The target is NifZ, a bacterial nitrogen fixation protein.

Target sequence: MKISRDSDVIEIDKEPVFDYGQKVRSSKNIRNDGTYRGKEIGEILVKKGDIGYVTSIGTFLQQFYIYGVDFYEQGNVVGMKAKELEPIEEESHA

The starting binder is a nanobody of 126 residues: EVQLQASGGGLVQAGGSLRLSCAASGRTSNIDDIAWFRQAPGKEREFVTAIEWSDGKTSYTDSVKGRFTISRDNAKNTVYLEMNSLKPEDTAVYYCATHSRIPGIPGIRYEFYQYWGQGTQVTVSS

Modelled complex:
């Protein structure tokens, strides 16, 4: 019960947690459910651990952000929720 | 805001044909596609077919390829689903749905479809 109630929080009242051009990693496998054009249904679009860059930020109604992420390893730009992404920290030693 | 009106369902014998319509109204200039989903009794809603609003590209789930054809009439803001060679397994409530365009994303996942029409029942008897 505890975690599911947090998912009802309106996200768009706050700044997006990821910014344009930010490097991110997917925490999910995403398959084409039929709605991703130019790919076969069931085809892998994003593998867990795939790295990409945020290229667009949209909204689902007035609730949460949809991040367009260019997962260059697979060659797909896929809409992702913040919960499905992890930031990749910049190298501070270089 | 976008409103969708699905219609054209009915009862048909196996091997028959039906044509569904999805009429769109409201702020249709910003939508990305019109997709059809269906839900049979006791099953989850599943993707059937979609047509891109801007360029007319189509996609189909494997079970309907060669039997179903999606098309659009830009003048009427209406999408049609021609269903041929219908089978009892095609029995379901059919829903059309759409979403607001997000630049740079070729398509969007099922859970991001924002606007849904009321369902129209298709029943295929043997």
């Amino acid at each position: 019960m505890k975690i599911s109630r947090d998912s009802d929080v309106i996200e768009i009242d706050k700044e997006p947690v990821f910014d344009y051009g930010q490097k991110v990693r997917s925490s999910k496998n995403i398959r084409n459910d039929g709605t991703y054009r130019g790919k076969e249904i069931g085809e892998i679009l994003v593998k867990k651990g795939d790295i990409g860059y945020v290229t667009s930020i949209g909204t689902f109604l007035q609730q949460f952000y949809i991040y367009g992420v260019d997962f260059y390893e697979q060659g797909n730009v896929v809409g992702m929720k913040a919960k499905e992404l992890e930031p990749i920290e910049e190298e501070s030693h270089a | 805001e976008v409103q969708l009106q699905a219609s054209g369902g009915g009862l048909v014998q196996a091997g028959g044909s039906l044509r569904l319509s999805c009429a769109a109204s409201g702020r249709t200039s910003n939508i990305d596609d019109i997709a059809w989903f269906r839900q049979a009794p006791g099953k989850e809603r599943e993707f059937v077919t979609a047509i891109e609003w801007s360029d007319g590209k189509t996609s189909y789930t494997d079970s309907v390829k060669g039997r179903f054809t999606i098309s659009r009439d830009n003048a009427k803001n209406t999408v049609y689903l021609e269903m041929n060679s219908l089978k009892p397994e095609d029995t379901a409530v059919y829903y059309c749905a759409t979403h607001s365009r997000i630049p740079g994303i070729p398509g969007i996942r099922y859970e991001f479809y924002q606007y849904w029409g009321q369902g129209t029942q298709v029943t295929v008897s043997s």

The site on NifZ combines strands bearing hydrophobic residues such as Phe60, Phe64 and Ile66, a loop running from Asp33 to Arg37, and the charged residues Lys81 and Glu84. The binder reaches it mainly through CDR3, where every edit falls unless stated otherwise. Numbering is sequential along each chain and follows no antibody scheme.

All structures and outcomes here are computed, and none comes from a binding measurement. Each variant is compared with the working design, the best so far.

## Variant 1

How would proline 103 to lysine, with phenylalanine 112 to lysine, change the binder's engagement with the target?

Prediction: Engagement weakens greatly.

The binder's Pro103 makes a backbone hydrogen bond to target Ser56, while Phe112 rests against target Phe64, Ile66, Gly79 and Lys81. The variant has no reliable pose. A charge probably suits that largely hydrophobic patch poorly, but either edit could be responsible.

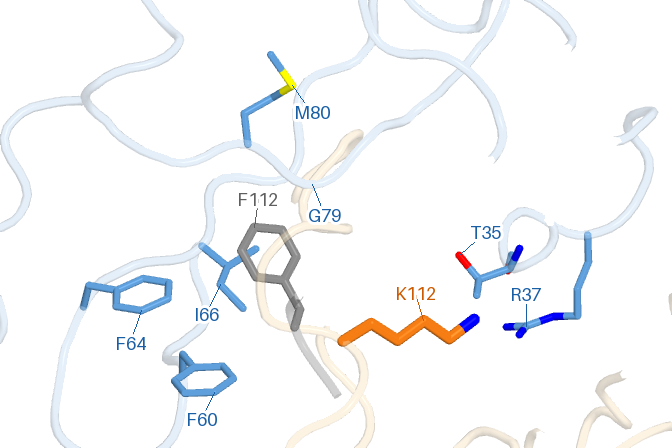
Phenylalanine 112 to lysine, laid onto the earlier design's pose, with the old side chain gray, the new one orange and target residues including Phe64 and Ile66 blue. In every panel, a dashed line is a polar contact in that particular model; the text follows the consensus of the predictions, so the two can differ.

## Variant 2

Is the binder worse after arginine 101 to alanine?

Prediction: No, it binds about the same.

Neither side chain keeps a steady contact with NifZ, which probably explains why shortening it matters little. The edit is not kept.

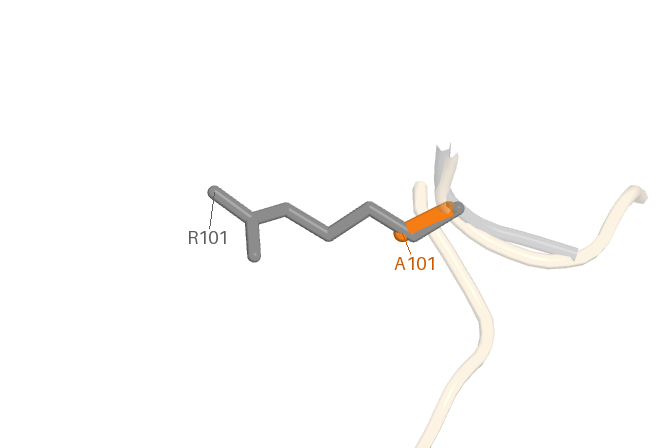
Arginine 101 to alanine, with no target residue near enough to draw.

## Variant 3

Would tyrosine 110 to phenylalanine, with phenylalanine 112 to methionine, tighten or loosen the grip?

Prediction: Loosen it considerably.

Binder residue 110 bonds to target Asp33 through its backbone, which phenylalanine could also do. Methionine at 112 stays hydrophobic but gives up the flat ring against target Phe64 and Ile66. That is the likelier cause, though the edits are not separated and the variant's placement is uncertain.

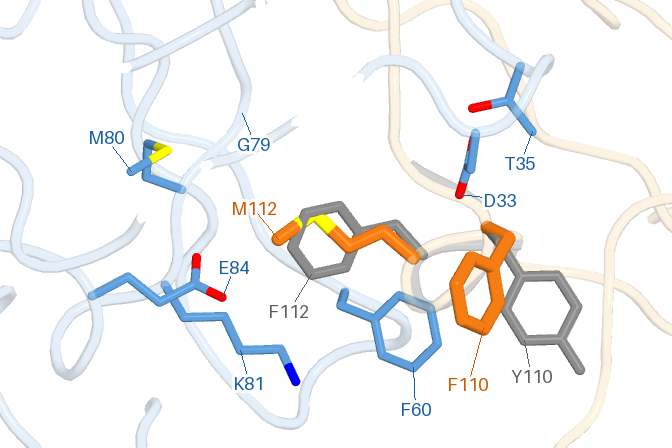
Phenylalanine 112 to methionine and tyrosine 110 to phenylalanine, with target Asp33, Phe60, Gly79 and Lys81.

## Variant 4

Which binds more strongly, the working design or its arginine 109 to lysine variant?

Prediction: The working design, by a wide margin.

The binder's Arg109 lies against target Ile30, hydrogen-bonds to the Gly79 backbone and forms a salt bridge with Glu84. With lysine, no dependable pose emerges. Positive charge alone seems insufficient: arginine's longer reach and broad guanidinium group may be needed to serve these partners together.

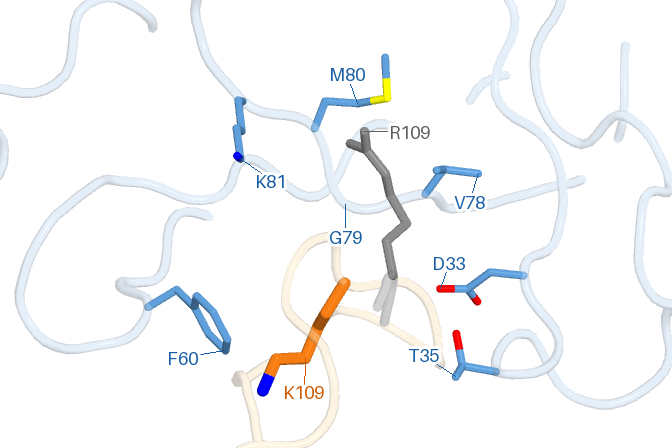
Arginine 109 to lysine, with target Gly79, Met80 and Lys81.

## Variant 5

How would tyrosine 110 to glycine change engagement?

Prediction: It strengthens engagement.

The backbone hydrogen bond to target Asp33 survives without a side chain, and the binder's Ile108 now packs against target Ile66. Removing the ring may let the loop settle differently. Gly110 joins the working design.

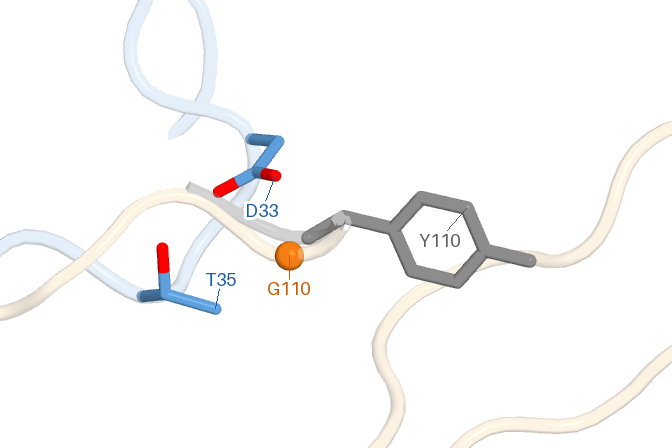
Tyrosine 110 to glycine, with target Asp33 and Thr35.

## Variant 6

Does isoleucine 105 to asparagine make a worse binder?

Prediction: No, binding stays about level.

The binder's Ile105 touches target Gly68, whereas asparagine finds no lasting partner. Binder Pro103 picks up target Gly58, and Pro106 trades Tyr36 for Gly68 and Val78, while Ile108 leaves Ile66. Gains and losses seem to cancel, and Ile105 stays.

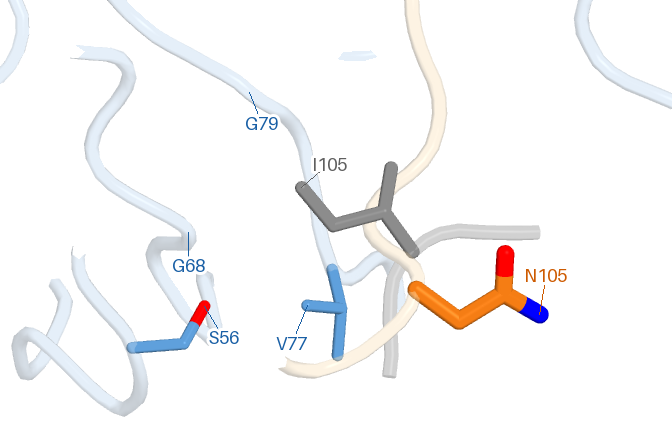
Isoleucine 105 to asparagine, with target Ser56, Gly68 and Val77.

## Variant 7

Would isoleucine 102 to valine tighten or loosen the grip?

Prediction: Loosen it.

In the working design, Ile102 packs against target Gly58 and Ile66. Valine, one carbon smaller, only grazes target Ser56. The extra reach of isoleucine appears necessary to meet this strand surface.

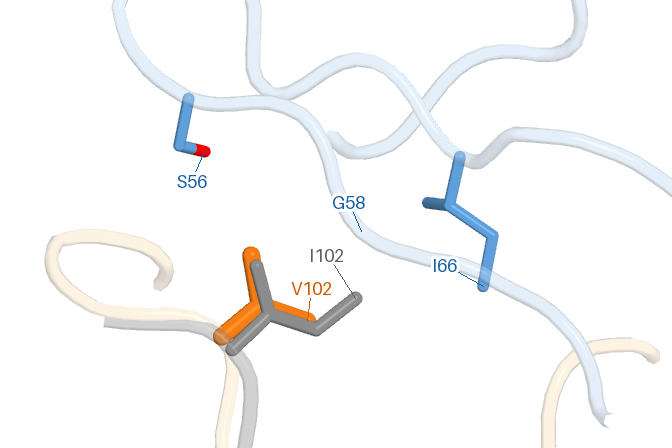
Isoleucine 102 to valine, with target Ser56, Gly58 and Ile66.

## Variant 8

How does proline 106 to serine, with glutamate 111 to tyrosine, rank against the working design?

Prediction: The working design binds far more strongly.

The binder's Pro106 sits against target Tyr36 and Val77 and makes a backbone hydrogen bond to Arg37. Glu111 forms a salt bridge with target Lys81, despite lying near the like-charged Glu84. The variant cannot be placed with confidence. Losing proline's rigid ring, the negative charge or both could explain this.

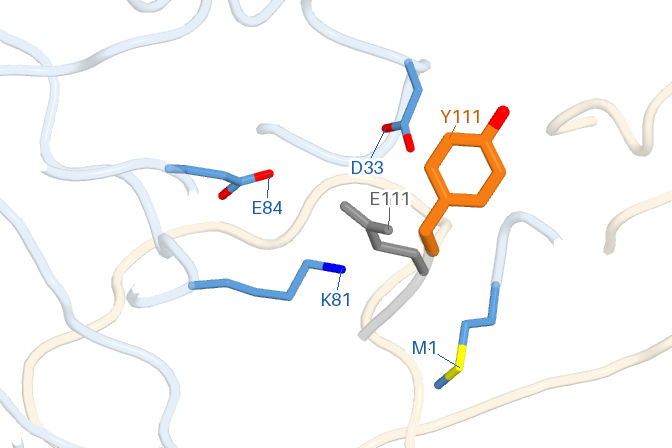
Glutamate 111 to tyrosine, laid onto the earlier design's pose, with target Asp33, Lys81 and Glu84.

## Variant 9

How would glutamine 114 to glutamate change engagement?

Prediction: Engagement grows stronger.

Both side chains pack against target Phe60 and Leu61, but the hydrogen bond moves from the target backbone at Thr59 to that at Leu61. No salt bridge appears, so the gain may come from the carboxylate being a good acceptor for a backbone NH. Glu114 is carried forward.

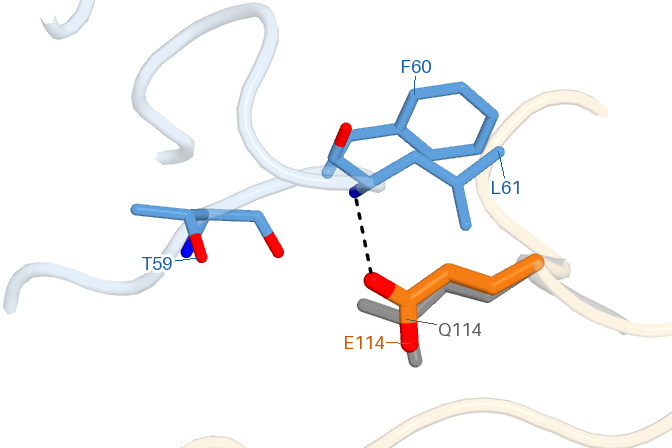
Glutamine 114 to glutamate, with target Thr59, Phe60 and Leu61.

## Variant 10

Is the binder worse after aspartate 32 to lysine in CDR1, with phenylalanine 112 to tryptophan?

Prediction: Yes, it binds much worse.

The binder's Asp32 forms a salt bridge with target Arg37, so lysine would replace attraction with repulsion. Tryptophan may also be too large for Phe112's place among target Phe64, Ile66 and Lys81. No trustworthy pose results, and neither edit can be singled out.

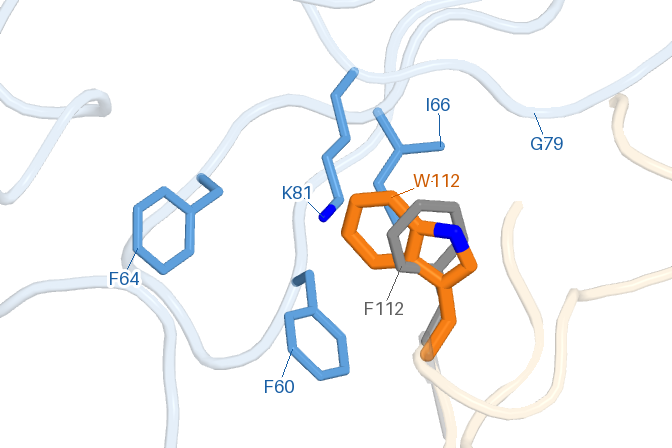
Phenylalanine 112 to tryptophan, with target Phe64, Ile66 and Lys81.

## Variant 11

Would isoleucine 108 to leucine, with glycine 110 to methionine, tighten or loosen the grip?

Prediction: Tighten it.

Binder residue 108 keeps its backbone hydrogen bond to target Thr35 and its packing against Ile66, and residue 110 keeps its backbone bond to Asp33. These unchanged contacts do not explain the gain or assign it to either edit. Both enter the working design.

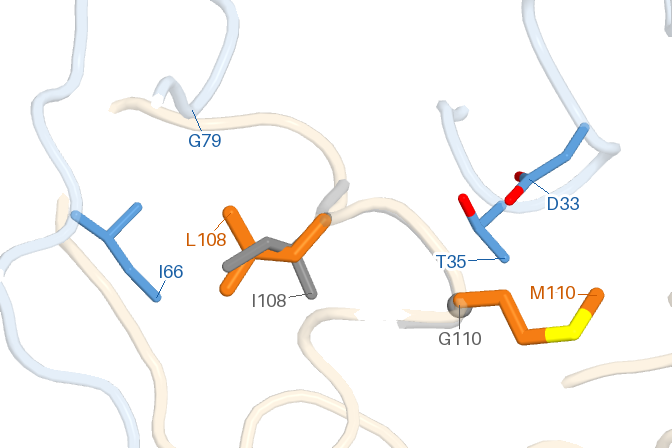
Isoleucine 108 to leucine and glycine 110 to methionine, with target Asp33, Thr35 and Ile66.

## Variant 12

Which binds more strongly, the working design or a variant with arginine 109 to serine and tyrosine 115 to lysine?

Prediction: The working design, by far.

Serine is too short to reproduce Arg109's contacts with target Ile30, Gly79 and Glu84, and lysine removes the ring that Tyr115 lays against target Leu61. The modelled pose is unreliable. Given variant 4, losing Arg109 could be enough, leaving the effect at 115 unknown.

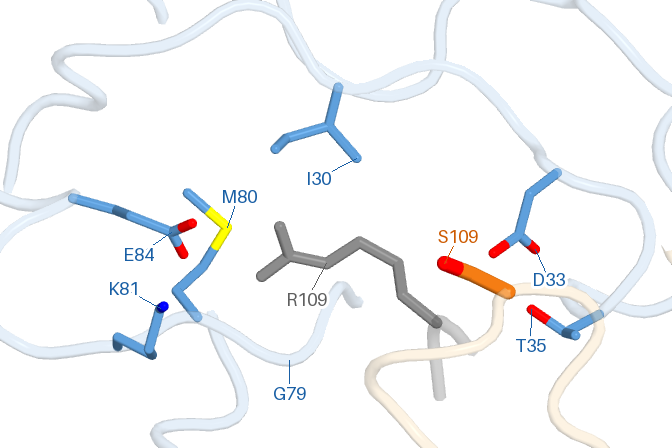
Arginine 109 to serine, laid onto the earlier design's pose, with target Ile30, Gly79 and Glu84.

## Variant 13

How would leucine 108 to threonine change engagement?

Prediction: It leaves engagement about unchanged.

Threonine gives up the packing against target Ile66 but adds backbone bonding with Thr35. Binder Met110 gains contacts with target Asp33 and Thr35, and Phe112 with Phe60, while Pro106 loses Val77 and a hydrogen bond to Arg37. The exchange looks even, and Leu108 stays.

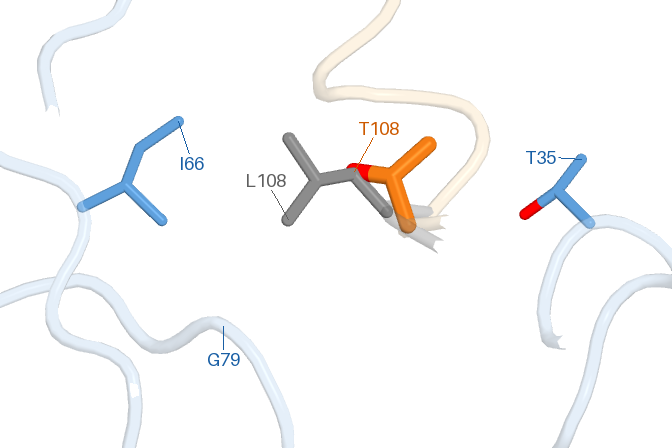
Leucine 108 to threonine, with target Thr35, Ile66 and Gly79.

## Variant 14

Does glycine 107 to asparagine make a worse binder?

Prediction: Yes, it binds worse.

The binder's Gly107 only brushes the target loop from Thr35 to Arg37. Asparagine packs against Tyr36 and hydrogen-bonds to the Arg37 backbone, and some packing appears elsewhere. However, binder Asp32 loses its salt bridge with Arg37, and Pro106 loses Tyr36 and a backbone bond to Arg37. The added side chain seems to displace more valuable contacts than it makes.

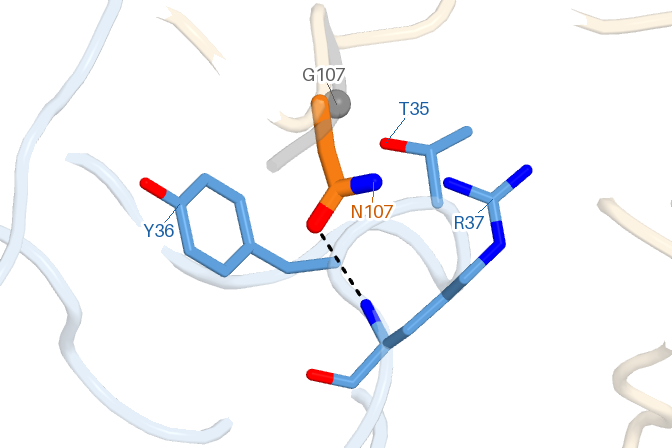
Glycine 107 to asparagine, with target Thr35, Tyr36 and Arg37.

## Variant 15

Would leucine 108 to phenylalanine tighten or loosen the grip?

Prediction: Loosen it.

The backbone bond to target Thr35 remains, but packing against Ile66 goes. Binder Pro106 loses target Tyr36 and a backbone bond to Arg37, despite new packing by Ile105, Met110 and Phe112. Threonine also gives up Ile66, at no clear cost, so the ring's bulk may be shifting the loop unfavorably.

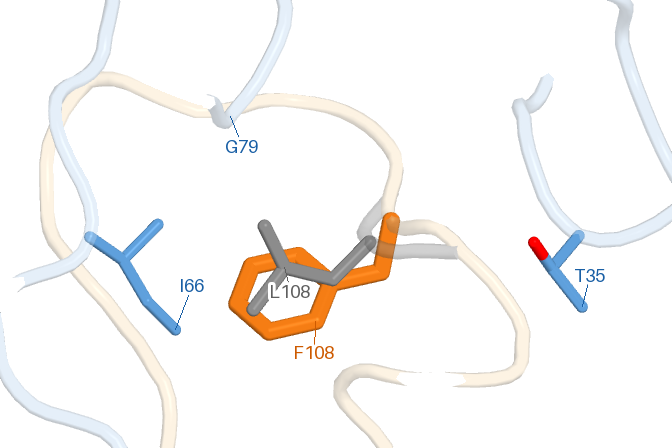
Leucine 108 to phenylalanine, with target Thr35, Ile66 and Gly79.

## Variant 16

How does glycine 107 to methionine, with glutamate 111 to serine, rank against the working design?

Prediction: The working design binds much more strongly.

Methionine packs against target Tyr36 and Arg37 and makes a backbone bond to Tyr36, while serine forfeits the salt bridge with target Lys81. Binder Ser59 gains a hydrogen bond to Arg37, but Asp32 loses its salt bridge there, Glu52 its packing there, and Pro106 its contact with Tyr36. Crowding at 107, as in variant 14, and the lost charge may both contribute.

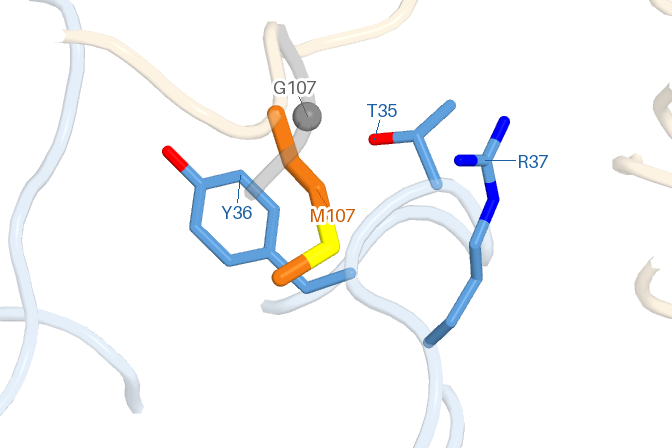
Glycine 107 to methionine, with target Thr35, Tyr36 and Arg37.

## The resulting design

The best design overall is variant 11: EVQLQASGGGLVQAGGSLRLSCAASGRTSNIDDIAWFRQAPGKEREFVTAIEWSDGKTSYTDSVKGRFTISRDNAKNTVYLEMNSLKPEDTAVYYCATHSRIPGIPGLRMEFYEYWGQGTQVTVSS

It carries isoleucine 108 to leucine, tyrosine 110 to methionine (by way of glycine) and glutamine 114 to glutamate. It is predicted to bind far better than the starting nanobody, with a confidently modelled interface.

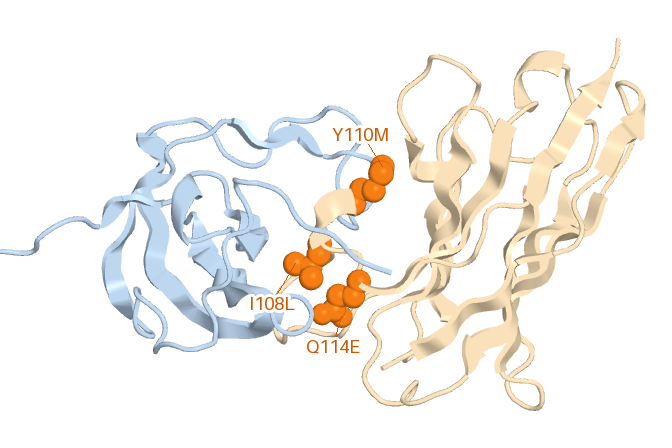
The whole final complex, with the target pale blue, the binder pale orange and the side chains that differ from the start as orange spheres.

## What NifZ wants from a binder

The predictions favor arginine at binder position 109, spanning target Ile30, Gly79 and Glu84, and isoleucine at 102, reaching Gly58 and Ile66. They also favor glutamate at 114 beside the target's Leu61 backbone, and glycine at 107, where a side chain seems to crowd the target loop.

Binder positions 108 and 110 hold that loop through backbone hydrogen bonds. Leucine with methionine is the favored pair, and threonine at 108 does about as well. Positions 101 and 105 tolerate the replacements tried.

Phe112 against the hydrophobic patch, Pro106 against Tyr36, and the acids Asp32 and Glu111 facing target Arg37 and Lys81 also look worth keeping, although they are only changed alongside other edits.

The predictions argue against replacing Arg109 even with lysine, shortening Ile102, enlarging Gly107 or placing phenylalanine at 108.